# Shaping a minibinder for a RelE/ParE family toxin

The target is a bacterial type II toxin-antitoxin system RelE/ParE family toxin.

Target sequence: MSYQVLVGHEAEKTIVKLDRTTAGRIRDQIRKIAANPFDPRISNQLKMTPEKRYSRVGDWRIVYEVNEIQKVIDVSAVQHRSRVYKELKK

Starting binder sequence: MKFTIYVFKKDNSPVEYSDAEVRAIARKLLGYKGLNVDNFRVSSEPATGGLMIIADELPPEEQ

Predicted starting complex, target first:
């Protein structure tokens, strides 16, 4: 049984700004997450927020949480790799 | 502000949800988060074959 996916405001804003091909690949990855949100081939746990996971599509990351009781995936962000906070200050 | 719910096919049957079913899905998902939403609309997602339920968040000035 697949999970239903709620895409939050900020994530949806990001997706609609993308070209159709990239947006389609992100939405297809969301479908794969909905089918198996803990698949280690596509899903990674975030260190700072252990309730959240992410999945990569090219240079993009889909950040989400899984609610097992409700069978819902909450996509809170879609982030470009270059916008990830970097520890460049040394 | 828009929220989107993706519903994907569970079997080989056509995706057919009545207005009541769409509202129940949206109410369940958005209600568990405490969001106040309206203006529900439905479209097909061609890249995935799934269903998109789109809702607007009511303005926060409803205080």

All structures and binding effects described here are predicted by computation, not measured in a laboratory.

## The first strand

What happens when the swap Y6F takes the hydroxyl off a tyrosine in the binder's first strand?

Result: The variant ranks worse than the starting design, which remains the current lead. Binder Tyr6 pairs its backbone with target Val5, rests against target Val7 and Arg27, and hydrogen-bonds to that arginine. Losing this bond may matter in this setting, but the variant cannot be placed reliably, so the cause is uncertain.

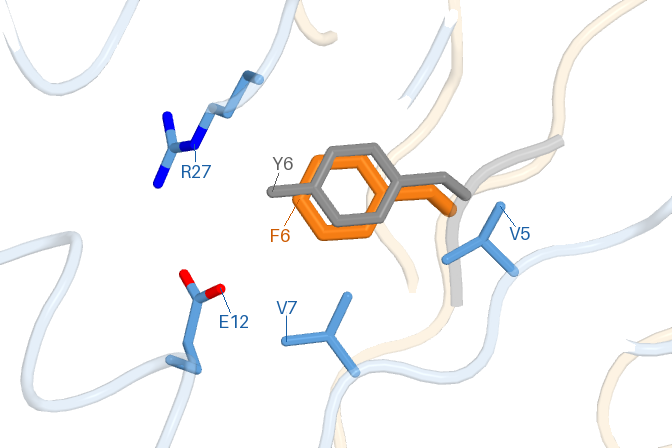
The Y6F swap beside target Val5, Val7, Glu12 and Arg27, with the old side chain gray, the new one orange and target residues blue. Only one of the repeated predictions is pictured each time, with dashes for its possible hydrogen bonds; only those that persist from model to model count as bonds in the text.

How does a negative charge fare next door, with I5E?

Result: It is expected to hurt. Binder Ile5 only grazes target Val5 and Leu6, and the glutamate variant has no dependable binding geometry. A charge may sit poorly beside these nonpolar residues, and glutamate also favors strands less than isoleucine does.

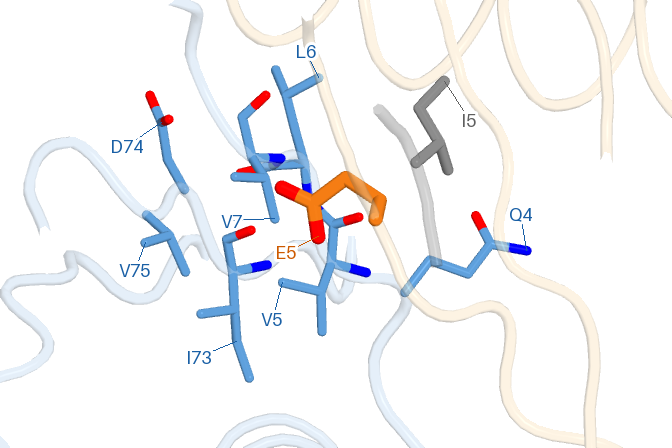
The I5E variant laid onto the current lead's pose, with target Gln4, Val5, Leu6, Val7, Ile73, Asp74 and Val75.

## The helix

What if the binder's helix takes L30Y and K33G together?

Result: The pair scores below the current lead. Binder Leu30 and Lys33 both lie against target Leu6, and the lysine forms a salt bridge with target Asp74. Glycine cannot make that bridge and tends to loosen helices, while tyrosine adds bulk. The variant's placement is unresolved, and either swap could be responsible.

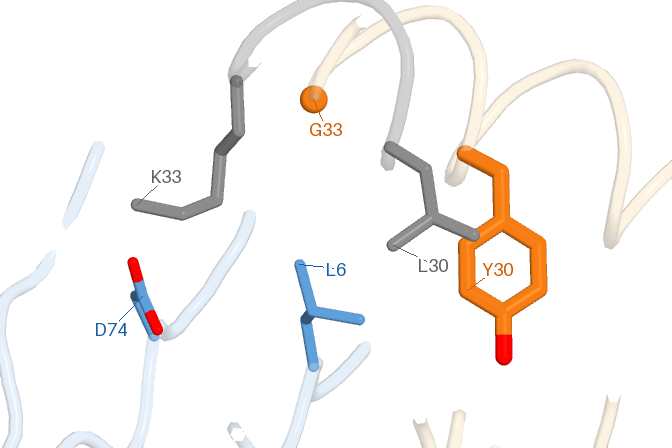
The L30Y and K33G swaps with target Leu6 and Asp74.

What does a polar side chain do one position earlier, in L29Q?

Result: The variant ranks about the same and is not kept. Binder Leu29 touches target Gln4 and Val72. Glutamine gives up the valine contact but adds a hydrogen bond to Gln4, plausibly an even trade.

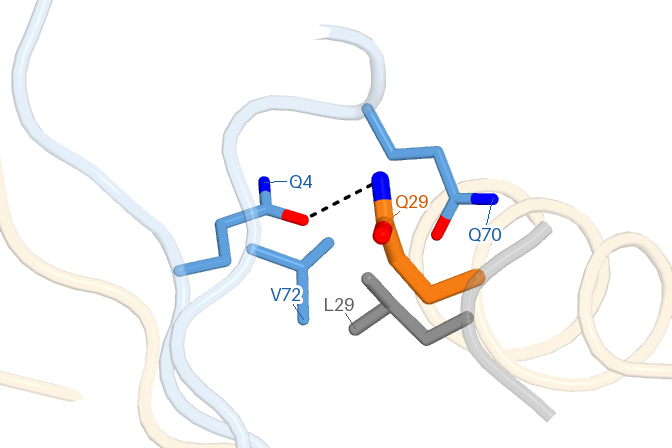
The L29Q swap with target Gln4, Gln70 and Val72.

How does an aromatic ring fare in the helix, with K33F?

Result: The swap is computed to be unfavorable, and no trustworthy complex emerges. Phenylalanine could in principle cover target Leu6, as binder Lys33 does, but it cannot pair with the charge of target Asp74. Both variants lacking this lysine fall behind, suggesting that the salt bridge matters.

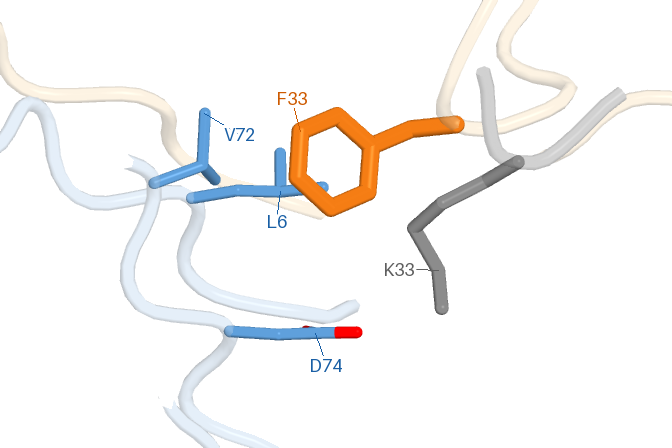
The K33F variant laid onto the current lead's pose, with target Leu6, Val72 and Asp74.

## The flanks of the interface

What follows when E45A shortens a side chain in the binder's second strand?

Result: The variant ranks worse. Binder Glu45 leans on target Arg27, whereas the alanine variant's contacts cannot be assigned. Alanine may lack the reach or the negative charge that suits an arginine neighbor, although no salt bridge is modelled there.

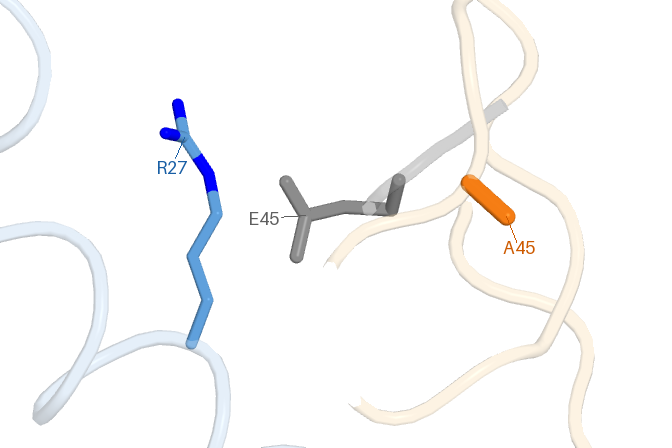
The E45A swap with target Arg27.

Does moving a side-chain branch in the helix, through I25L, make a difference?

Result: It scores level with the current lead, which stays. Either residue just brushes target Gln4. Elsewhere, binder Val7 gains contact with target Gln4 and binder Lys10 with target Met1, without a clear predicted benefit.

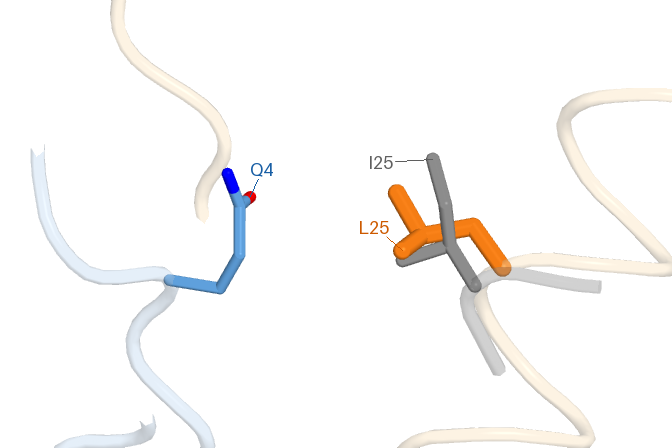
The I25L swap with target Gln4.

What about replacing two binder lysines, with K2Q in the first strand and K28R in the helix?

Result: The pair is computed to be about neutral and is set aside. Binder Lys2 skims target Gly8 and His9, and glutamine skims only His9. Binder Lys28 scarcely reaches target Gln70, while arginine hydrogen-bonds to that residue's backbone and to target Gln4. Binder Thr4 also settles against target Glu12. Exposed hydrogen bonds compete with water, which may explain why the additions count for little.

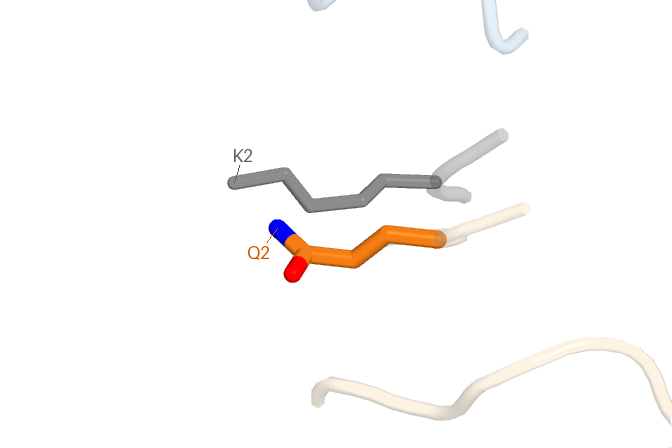
The K2Q swap, with no target residue close enough to draw.

How does the helix respond when Y32L exchanges a ring for a smaller, nonpolar side chain?

Result: The ranking hardly moves, and the tyrosine stays. Binder Tyr32 spans target Asn67, Gln70 and Val72, while leucine meets only Gln70. Binder Lys10 again picks up target Met1. The ring's broader coverage appears dispensable.

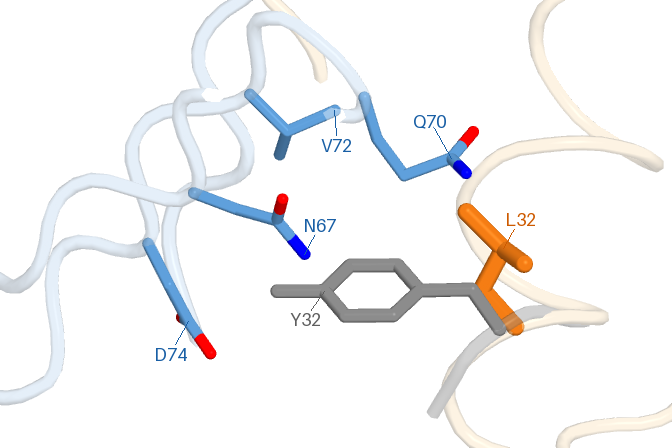
The Y32L swap with target Asn67, Gln70, Val72 and Asp74.

## The target's helical face and the nearby binder loop

What does F8M, which puts a flexible chain in place of a ring, do in the first strand?

Result: It is expected to hurt. Binder Phe8 nestles against Ile30, Arg31 and Ala34 on a target helix, and the methionine variant has no well-defined placement. This patch seems to prefer a broad, rigid ring.

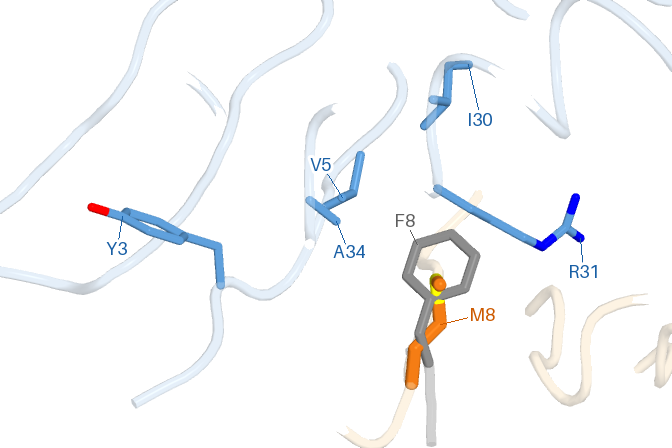
The F8M swap with target Tyr3, Val5, Ile30, Arg31 and Ala34.

What comes of adding one methyl group to a binder loop, with G49A?

Result: The variant ranks far better and becomes the current lead. Binder Gly49 has no persistent target contact, and alanine only grazes target Arg31. Elsewhere, binder Lys2 and Phe8 gain backbone hydrogen bonds to target His9 and Ser2, respectively, and binder Ile5 closes onto target Leu6. Binder Leu30 loses its contact with target Leu6, as does binder Thr48 with target Arg31.

The methyl's own contact seems too faint to explain so large a gain. Alanine restricts the backbone more than glycine, so it may steady the loop and help seat the first strand.

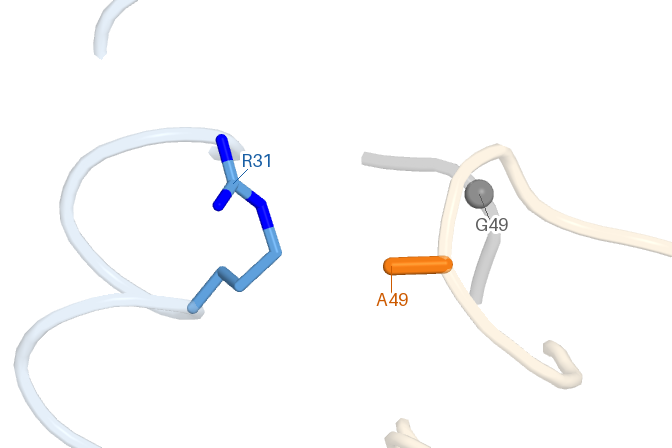
The G49A swap with target Arg31.

And what of a bulkier residue in the same loop, A47I?

Result: This variant scores above the current lead and replaces it, carrying G49A along. Binder Ala47 touches target Gly24 in the starting design, but by this stage neither alanine nor isoleucine holds a lasting contact. The backbone bond from binder Phe8 to target Ser2 also disappears. The contacts do not explain the gain.

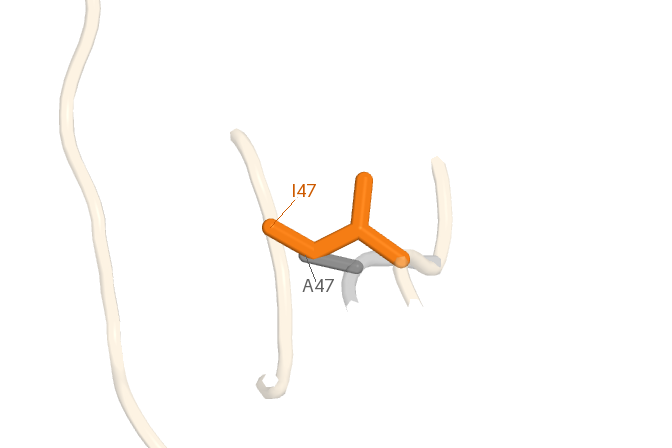
The A47I swap, with no target residue near enough to show.

## Across the binder's strands

What does histidine do at the beginning of the first strand, in K2H?

Result: It ranks about the same and is not carried forward. Like binder Lys2, histidine makes a backbone hydrogen bond to target His9 and lies against target Glu12. It adds a backbone-to-backbone bond with His9, but binder Met1 loses its contact with that residue, perhaps cancelling the benefit.

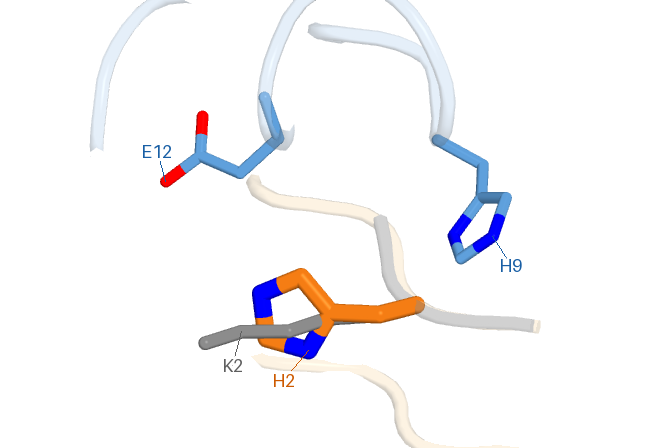
The K2H swap with target His9 and Glu12.

How does F8M fare with both loop swaps in place?

Result: It scores below the current lead. Methionine keeps the contact with target Arg31 and gains a backbone hydrogen bond to target Ser2, but loses target Ile30 and Ala34. This supports the inference that binder Phe8 is valuable for covering the whole patch.

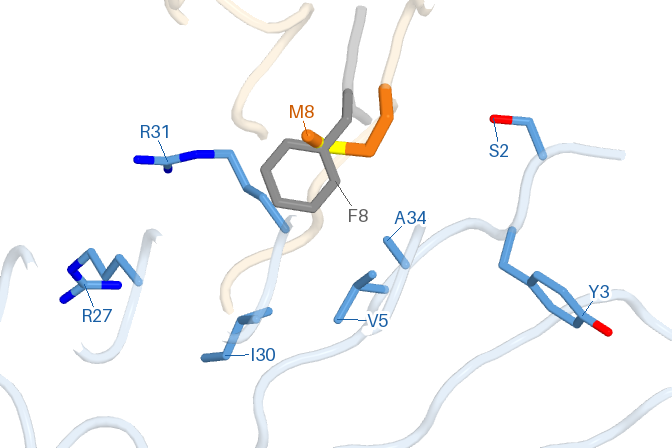
The F8M swap with target Ser2, Tyr3, Val5, Arg27, Ile30, Arg31 and Ala34.

What happens when Y6F is now combined with I25T in the helix?

Result: The pair is computed to be favorable, and both swaps join the current lead. Binder Phe6 loses the hydrogen bond to target Arg27 but retains backbone pairing with target Val5 and packing against Val5, Val7 and Arg27. Binder Thr25, like isoleucine, only brushes target Gln4. Binder Thr4 gains packing against target Glu12, and binder Val7 against target Gln4.

Y6F alone ranks worse in the starting design, so its effect may depend on the altered loop, or I25T may outweigh a cost. Neither swap can take sole credit.

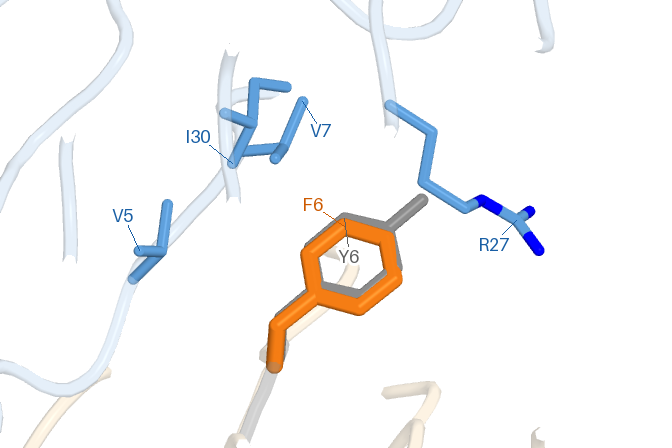
The Y6F swap with target Val5, Val7, Arg27 and Ile30.

What does reversing a charge in the third strand, with E57K, do?

Result: The variant ranks worse and is dropped. Neither binder Glu57 nor the lysine keeps in touch with the target, so direct contacts offer no explanation.

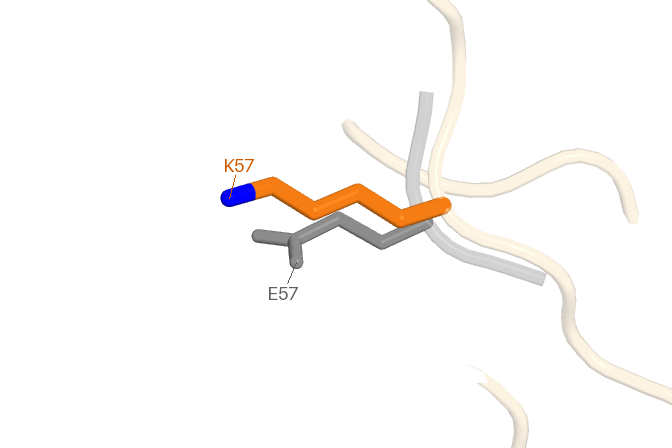
The E57K swap, with no target residue within drawing range.

## The whole interface

The best design carries Y6F, I25T, A47I and G49A. It ranks far better than the start, and its interface is predicted with confidence.

Final binder sequence: MKFTIFVFKKDNSPVEYSDAEVRATARKLLGYKGLNVDNFRVSSEPITAGLMIIADELPPEEQ

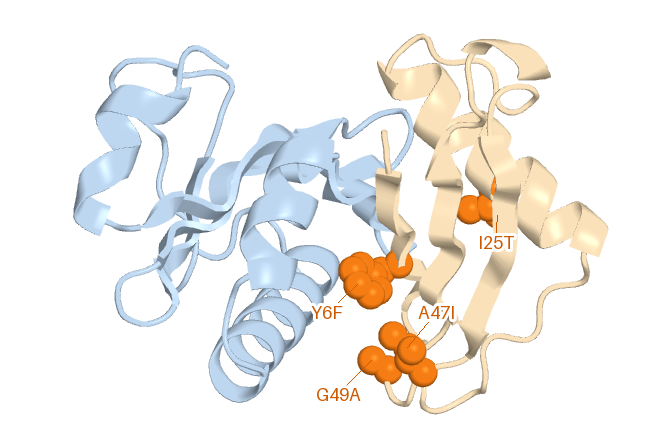
The final complex, with the target pale blue, the binder pale orange and side chains that differ from the start as orange spheres.

The predictions favor a binder strand whose positions 4 and 6 pair with the backbone of target Val7 and Val5. Along it, they favor nonpolar Ile5 beside target Leu6, and Phe8 across target Ile30, Arg31 and Ala34. An aromatic ring at binder position 6 covers target Val7 and Arg27, and the best design does without its hydroxyl.

On the binder's helix, they favor positively charged Lys33 opposite target Asp74, while positions 29 and 32 tolerate glutamine and leucine, respectively. In the binder's loop, they favor Ile47 and especially Ala49, despite little direct contact.

The swaps to avoid, by these predictions, are glutamate at binder position 5, methionine at 8, loss of the lysine at 33, alanine at 45 and lysine at 57.